# Designing an antibody against a YgjP-like metallopeptidase domain-containing protein

Target sequence: MITTEEFKKEVWRLAYKVGVEPKEIHIRKMKNKWASCSAKGRLTFDSSILSESTETRFEIIIHELLHLKYPNHGKMFKRLLDAYLRNEIDIMMK

Starting antibody Fv, with heavy chain (HC) and light chain (LC) each numbered sequentially: VH: EVQLVQSGAEVKKPGSSVKVSCKASGGSFNKDYYSWVRQAPGQGLEWMGVISPFFGSTNYAQKFQGRVTITADESTSTAYMELSSLRSEDTAVYYCARSGSLLLSIKYWGQGTLVTVSS VL: NFMLTQPHSVSESPGKTVTISCTRSSGSITSSYVQWYQQRPGSAPTTVIYENNKRLSGVPDRFSGSIDSSSNSASLTISGLKTEDEADYYCQSYDLSTRDVVFGGGTKLTVL

Co-folded model of the target and the binder:
Amino acid sequence: MITTEEFKKEVWRLAYKVGVEPKEIHIRKMKNKWASCSAKGRLTFDSSILSESTETRFEIIIHELLHLKYPNHGKMFKRLLDAYLRNEIDIMMK
Amino acid sequence: EVQLVQSGAEVKKPGSSVKVSCKASGGSFNKDYYSWVRQAPGQGLEWMGVISPFFGSTNYAQKFQGRVTITADESTSTAYMELSSLRSEDTAVYYCARSGSLLLSIKYWGQGTLVTVSS
Amino acid sequence: NFMLTQPHSVSESPGKTVTISCTRSSGSITSSYVQWYQQRPGSAPTTVIYENNKRLSGVPDRFSGSIDSSSNSASLTISGLKTEDEADYYCQSYDLSTRDVVFGGGTKLTVL
């Protein structure tokens, strides 16, 4: 389990790697979603993410960060998600 | 609390298709990963593929690429596996399996669905 | 993909300890997590160990998992063997490069 502060630092670190800048990062209880991305660049994450595994947090964070550039799950979105995620998991598993 | 309940046994002719359902209860359907794993009589476990409803992604084992389709219906909390161009070698028990991690550490298994392919 | 090799069968007496091995053929065993599943005859698999060494809720503490990077293997250890432990046991891992699940061939445990 990590703190809200640690989680937000993780989001900013990954945002730098992806090349995006979220306007706001919020954490609240969300029943049917891990996260959402508003048109204004506000990222909201389900509070249970703090208790999830590191790799699950990576997948959710990178997925939402990519929505700041790509609103749809097109071919480019999926390819970029895979590339960023594999890189982070490789580092984590070392 | 977590349960995976699969549709009943089926007998199919070669060349036909089968679609097996897996209704999930407990937890959040969209947040988890649903794999399909089969086991031919007297054989080991064989992974077929996975769907992630939240991420909108599927991945299939190469052996089944082109014959298997895995889908999810959020409104009914149900995952589906459809296998086409059935052969006698596809006779097996088909399991759905639920994991909460992209590294597919499976925690929960369905009861299994026997699919028999015979002429 | 890599392969996971398990012994075909192991046997041991009630009250004793058995270890079932799971050896990875290429790449490091530490590149992903290893799970262990129990399957009694005629039943669906159930999860015993996940993420190398974590027991699923309700699994007795006499079941333990471990990783040995020098032999590139994982092990399931069952102490205080009971006749109810007689089952097939499968290890499983994940190939990150292909995003495929890989199962071991399974081990039949006989409790004599």
């Amino acid at each position: 389990m990590i703190t809200t502060e640690e989680f937000k630092k993780e989001v900013w670190r990954l945002a730098y790697k992806v090349g995006v800048e979220p306007k706001e990062i919020h954490i609240r209880k969300m029943k049917n979603k891990w996260a959402s991305c508003s048109a204004k660049g506000r990222l909201t994450f389900d509070s249970s993410i703090l208790s999830e595994s590191t790799e699950t947090r990576f997948e959710i964070i990178i997925h939402e960060l990519l929505h700041l550039k790509y609103p749809n799950h097109g071919k480019m979105f999926k390819r970029l998600l895979d590339a960023y995620l594999r890189n982070e998991i490789d580092i984590m598993m070392k | 609390e977590v349960q995976l309940v699969q549709s009943g046994a089926e007998v199919k002719k070669p060349g036909s298709s089968v679609k097996v359902s897996c209704k999930a209860s407990g937890g959040s359907f969209n947040k988890d990963y649903y794999s399909w794993v089969r086991q031919a009589p007297g054989q080991g476990l064989e992974w077929m593929g996975v769907i992630s409803p939240f991420f909108g992604s599927t991945n299939y084992a190469q052996k089944f690429q082109g014959r298997v389709t895995i889908t999810a219906d959020e409104s009914t909390s149900t995952a589906y596996m459809e296998l086409s161009s059935l052969r006698s070698e596809d006779t097996a028990v088909y399991y759905c399996a639920r994991s909460g991690s992209l590294l597919l550490s499976i925690k929960y298994w369905g009861q299994g669905t026997l699919v028999t392919v015979s002429s | 993909n890599f392969m996971l090799t398990q012994p075909h069968s192991v046997s041991e007496s009630p009250g004793k300890t058995v270890t079932i091995s799971c050896t990875r053929s290429s790449g490091s065993i530490t590149s992903s997590y290893v799970q262990w599943y129990q399957q009694r005859p005629g039943s669906a698999p159930t999860t015993v160990i996940y993420e190398n060494n974590k027991r699923l809720s309700g699994v007795p503490d006499r079941f333990s998992g471990s990783i040995d990077s020098s032999s590139n293997s994982a092990s399931l250890t069952i102490s205080g063997l009971k006749t109810e432990d007689e089952a097939d046991y499968y290890c499983q891992s994940y190939d990150l490069s292909t995003r495929d699940v890989v199962f071991g061939g399974g081990t039949k445990l006989t409790v004599l």

All structures and outcomes here are computed, with a predicted interface score standing in for laboratory measurement.

## Trial 1: LC Ser97Tyr

What does an aromatic ring do at this CDR-L3 position?

Result: The ranking is essentially unchanged. Serine only grazes target Arg86, whereas tyrosine rests against it, but the added contact brings no clear benefit. The starting antibody remains the working design.

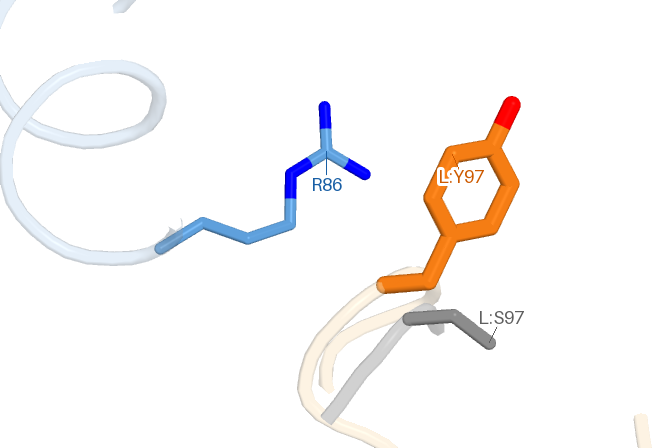
LC Ser97Tyr, with the old side chain in gray, the new one in orange and target Arg86 in blue. Each close-up shows one of several predicted models, with close polar atoms joined by dashes; the text follows the consensus of the predictions, so the two can differ.

## Trial 2: LC Leu96Ser

What if the neighboring leucine becomes small and polar?

Result: The variant ranks worse. Leucine lies against Ile89 on a target helix, while serine cannot be placed reliably. Losing that hydrophobic contact is a plausible cause, and leucine stays.

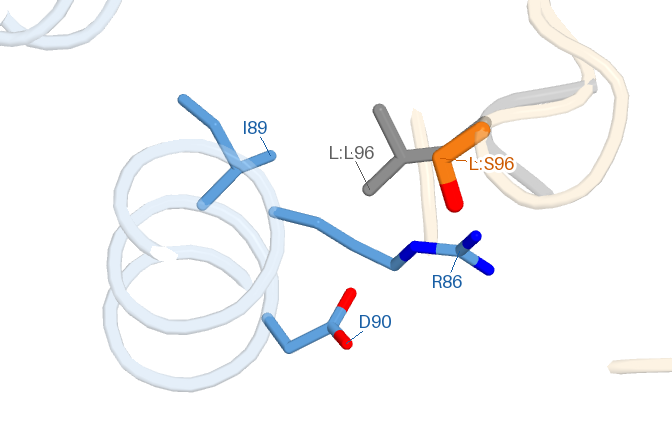
LC Leu96Ser with target Arg86, Ile89 and Asp90.

## Trial 3: HC Gly56Asp

How does aspartate compare with glycine in CDR-H2?

Result: It is predicted to bind far better. Glycine has no consistent contact with the target, but aspartate hydrogen-bonds to His73 in a target loop and packs against it. A carboxylate is a good hydrogen-bond acceptor, which probably explains the gain. HC Asp56 joins the working design.

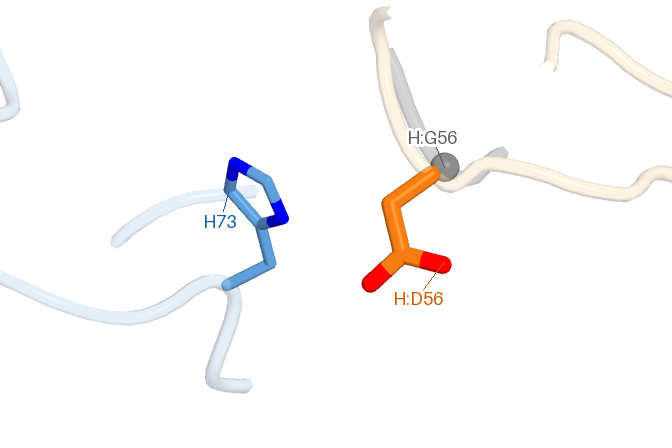
HC Gly56Asp with target His73.

## Trial 4: HC Gly100Arg

What happens when a CDR-H3 glycine becomes a long, positively charged residue?

Result: The variant is superior by the score. Glycine only brushes target Glu52 and Thr56. Arginine packs against target Trp34 and Glu52 and forms a salt bridge with the latter, so both reach and charge appear useful. Nearby, HC Ser101 gains packing and a hydrogen bond with target Glu55, while HC Leu102 leaves target Leu85. HC Arg100 is carried forward.

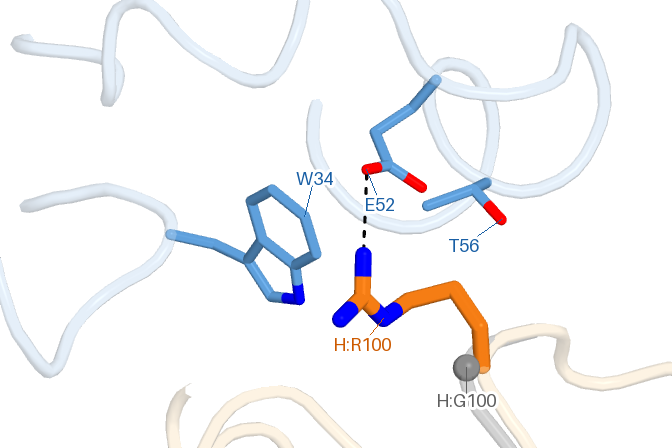
HC Gly100Arg with target Trp34, Glu52 and Thr56.

## Trial 5: HC Phe54His

How does a smaller, more polar ring fare in CDR-H2?

Result: It ranks far worse. Phenylalanine touches target Lys33, Trp34, Ala35 and His63, and histidine keeps only Trp34. HC Ser28 and Lys31 also lose hydrogen bonds to the target backbone, though the lysine gains one to target Ser48. The site seems to prefer a larger nonpolar ring, and phenylalanine stays.

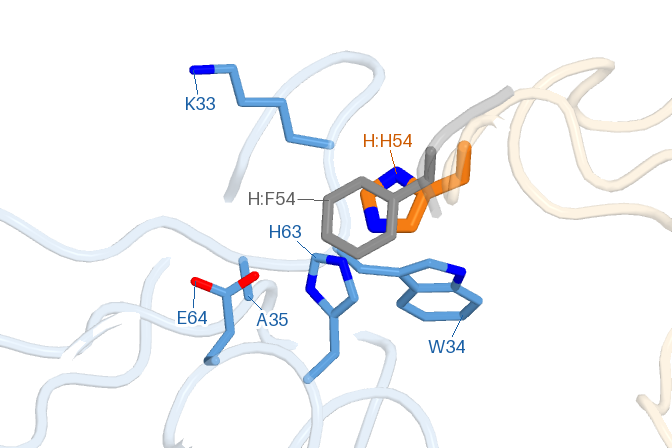
HC Phe54His with target Lys33, Trp34, Ala35 and His63.

## Trial 6: HC Lys31Val

What follows when a CDR-H1 lysine becomes short and hydrophobic?

Result: Predicted binding is far worse. Lysine forms a salt bridge with target Asp46, packs along target Lys33 and Trp34, and hydrogen-bonds to the backbone of target Met30. Its own backbone also bonds to Trp34. Valine retains only the Trp34 packing, and HC Ser28 and Asn30 lose their bonds to the target backbone. Lysine, which seems to anchor the loop, is kept.

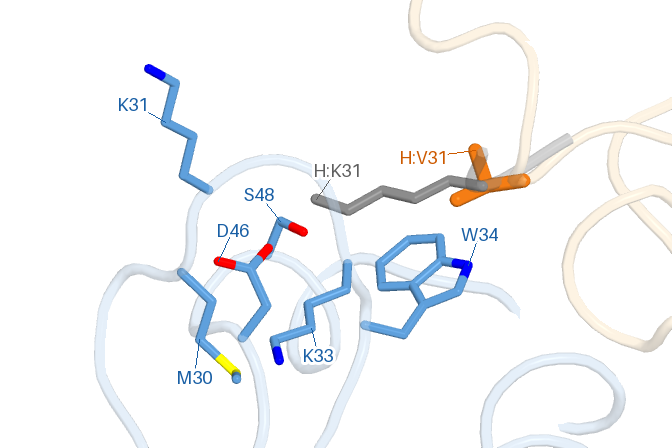
HC Lys31Val with target Met30, Lys33, Trp34 and Asp46.

## Trial 7: HC Phe55Asn

What does an amide do in place of this CDR-H2 ring?

Result: The variant is inferior by the score. Phenylalanine covers Glu59, Ile60 and His63 on a target helix, whereas asparagine hydrogen-bonds to Glu59 and His63. CDR-H1 also loses bonds to the target backbone. The new polar contacts apparently do not repay these losses, so the mutation is dropped.

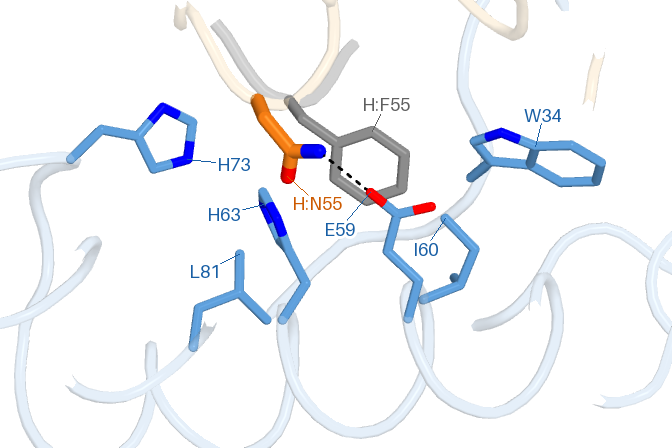
HC Phe55Asn with target Glu59, Ile60 and His63.

## Trial 8: LC Leu96His

How does histidine compare with leucine in CDR-L3?

Result: Histidine ranks worse. In the working design, leucine now contacts target Arg86 and Ile89, while histidine reaches only Ile89. Together with the serine variant, this suggests a preference for nonpolar bulk. Leucine remains.

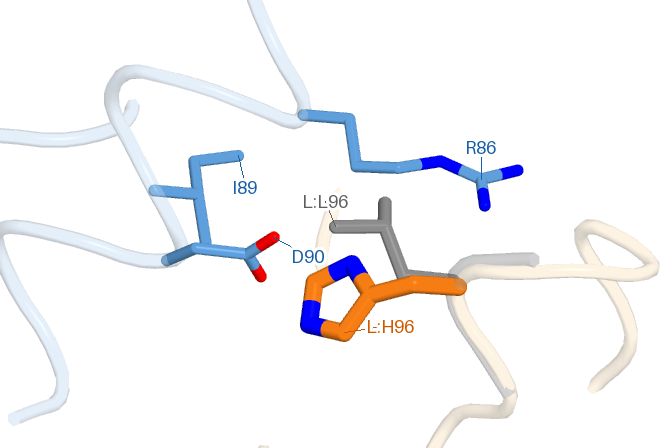
LC Leu96His with target Arg86, Ile89 and Asp90.

## Trial 9: HC Leu102Val

What is the effect of shortening this hydrophobic CDR-H3 side chain?

Result: The antibody is predicted to bind better. Valine keeps leucine's contacts with target Glu55 and Glu59 and adds Leu85. Elsewhere, HC Phe55 gains contact with target Trp34, although HC Ser28 and Lys31 lose bonds to the target backbone. The compact side chain may sit more snugly against the target's helices. HC Val102 enters the working design.

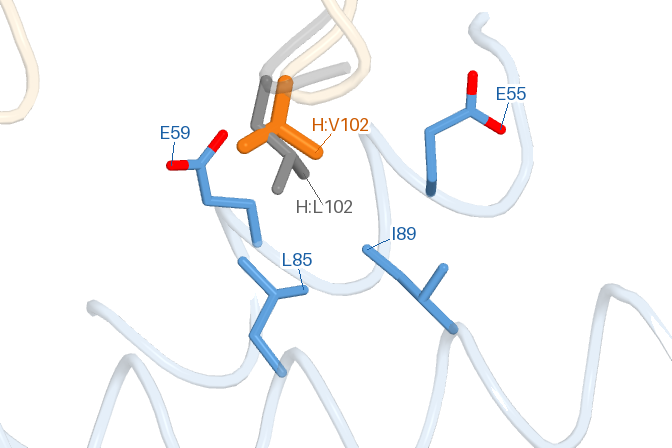
HC Leu102Val with target Glu55, Glu59, Leu85 and Ile89.

## Trial 10: HC Leu103Tyr

What if the next leucine becomes a tyrosine?

Result: By the score, this is far inferior. Leucine spans target Glu55 and Ile89, but tyrosine touches only Glu55, and HC Ser101 loses its hold on that glutamate. CDR-H1 regains hydrogen bonds and LC Arg99 adds a salt bridge to target Glu59, apparently without compensating. The ring may be too bulky here, and leucine is retained.

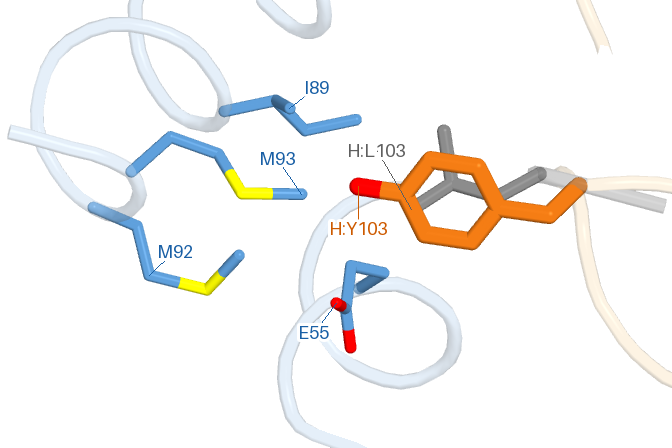
HC Leu103Tyr with target Glu55, Ile89, Met92 and Met93.

## Trial 11: HC Arg100Tyr

How does a neutral aromatic residue compare with the CDR-H3 arginine?

Result: It is predicted to bind worse. The salt bridge to target Glu52 disappears, as does the packing with Trp34 and Glu52, and tyrosine merely skims target Thr56. Size alone seems insufficient, so arginine stays.

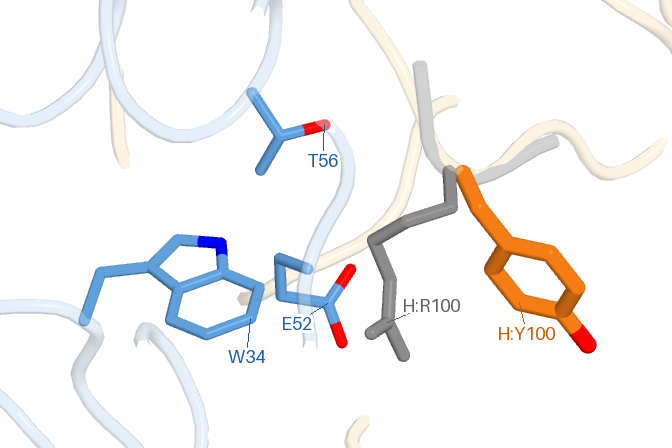
HC Arg100Tyr with target Trp34, Glu52 and Thr56.

## Trial 12: HC Phe54Glu

What does a negative charge do at this CDR-H2 position?

Result: The design ranks far worse. Glutamate still touches target Lys33 and Trp34 and adds a hydrogen bond to the Trp34 backbone, but it gives up Ala35 and His63. HC Asp56 also loses its bond to target His73. The new bond is probably a poor exchange for the ring's broad packing, and the mutation is set aside.

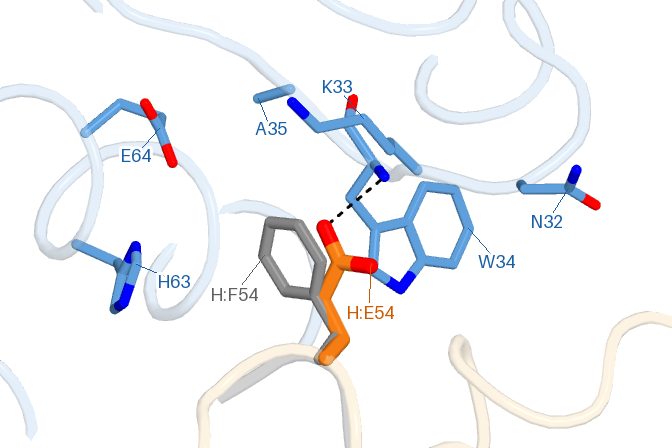
HC Phe54Glu with target Lys33, Trp34, Ala35 and His63.

## Trial 13: LC Glu51Asp

What comes of shortening an acidic side chain in CDR-L2?

Result: The two designs score about level. Either residue puts a negative charge near target Glu55, so any repulsion presumably persists. The working design keeps glutamate.

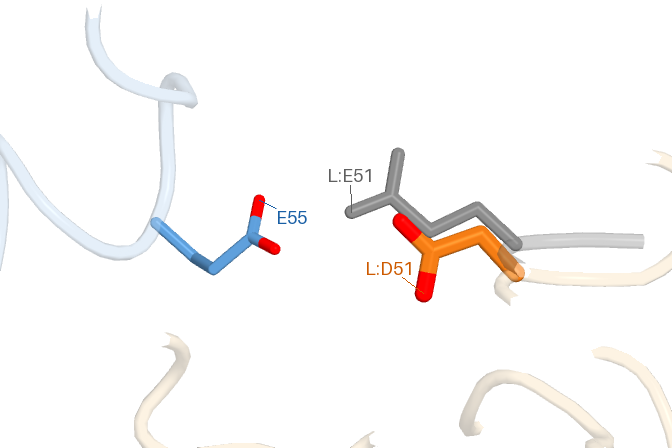
LC Glu51Asp with target Glu55.

## Trial 14: HC Asp56Gly

With CDR-H3 now altered, what happens if this position returns to glycine?

Result: The reversion is inferior by the score. The hydrogen bond to target His73 vanishes with nothing in its place. HC Phe54 also loses target His63, and HC Phe55 loses target Trp34, suggesting that aspartate helps position its neighbors. Aspartate is kept.

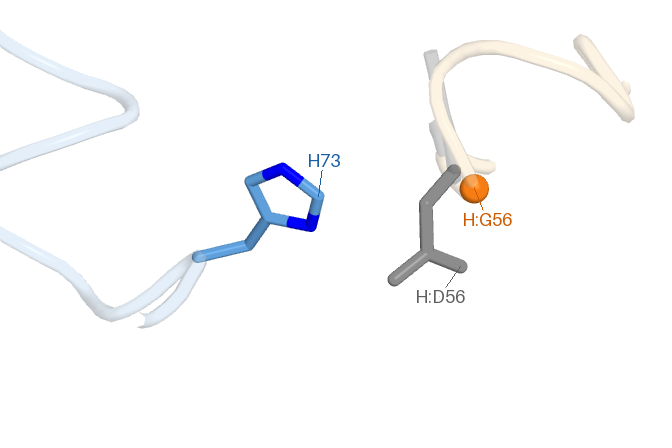
HC Asp56Gly with target His73.

## Trial 15: HC Phe54Leu

How does a hydrophobic side chain without a ring fare here?

Result: Leucine is predicted to bind far worse. Of phenylalanine's target partners, only Trp34 remains, and HC Lys31 loses its backbone bond to that residue. Since histidine and glutamate also fall short, the site seems to need a broad, flat, nonpolar surface. Phenylalanine stays.

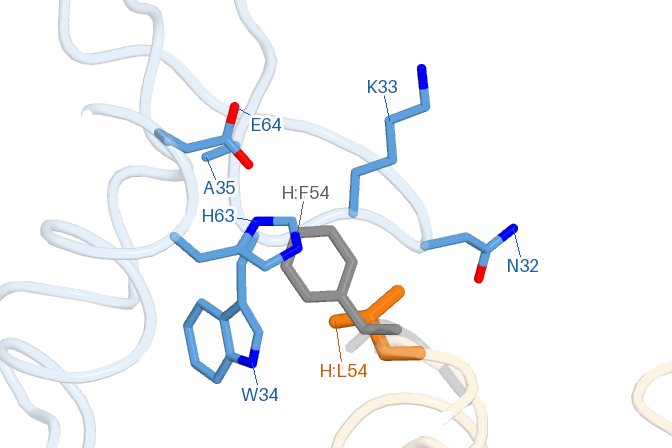
HC Phe54Leu with target Lys33, Trp34, Ala35 and His63.

## Trial 16: HC Lys31Asn

What if the CDR-H1 lysine becomes polar but uncharged?

Result: This variant ranks far worse. Like valine, asparagine keeps only the packing against target Trp34, losing the Asp46 salt bridge and the Lys33 contact. HC Asn30 and Phe54 lose contacts too. Both replacements remove length and charge together, so either could be responsible. The working design is unchanged.

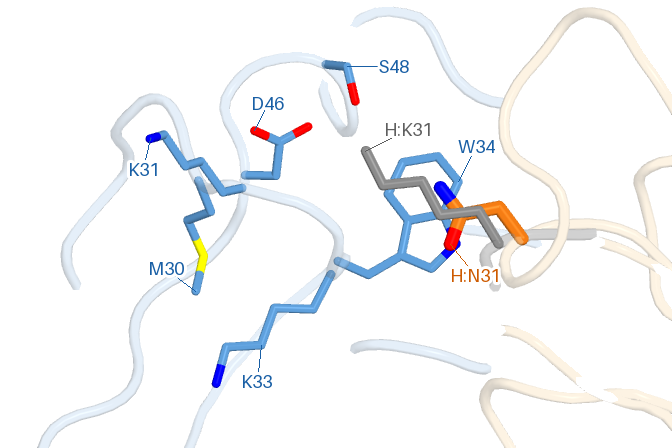
HC Lys31Asn with target Lys33, Trp34 and Asp46.

## The final design

The best design carries HC Gly56Asp, Gly100Arg and Leu102Val, and it is predicted to bind far better than the starting antibody.

Final sequence: VH: EVQLVQSGAEVKKPGSSVKVSCKASGGSFNKDYYSWVRQAPGQGLEWMGVISPFFDSTNYAQKFQGRVTITADESTSTAYMELSSLRSEDTAVYYCARSRSVLLSIKYWGQGTLVTVSS VL: NFMLTQPHSVSESPGKTVTISCTRSSGSITSSYVQWYQQRPGSAPTTVIYENNKRLSGVPDRFSGSIDSSSNSASLTISGLKTEDEADYYCQSYDLSTRDVVFGGGTKLTVL

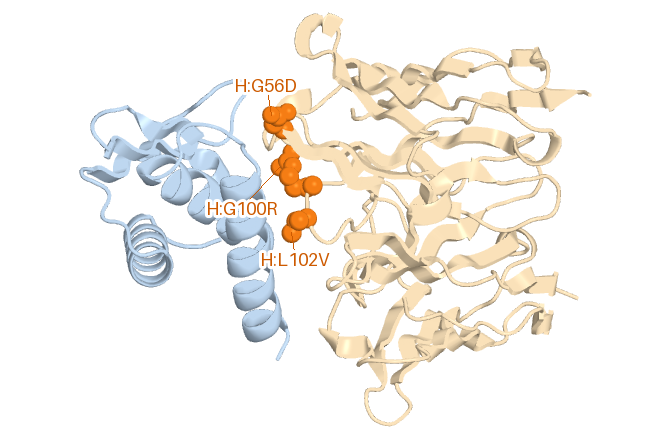
The final complex, with the target in pale blue, the antibody in pale orange and the side chains that differ from the start as orange spheres.

## What this target wants from a binder

Around target Trp34 and His63, the predictions favor phenylalanines at HC 54 and 55. They also favor long, positive side chains, with HC Lys31 meeting target Asp46 and HC Arg100 meeting target Glu52. HC Phe54 and Lys31 are especially sensitive, as every replacement tried ranks far worse. At HC 56, aspartate supplies a hydrogen-bond partner for target His73.

Along the target helix bearing Leu85 and Ile89, the predictions favor modest aliphatic side chains: HC Val102, HC Leu103 and LC Leu96.

They argue against trading hydrophobic packing for polar groups, neutralizing the lysine or arginine, and putting tyrosine at HC 103. The mutations tried at LC 51 and 97 make little predicted difference.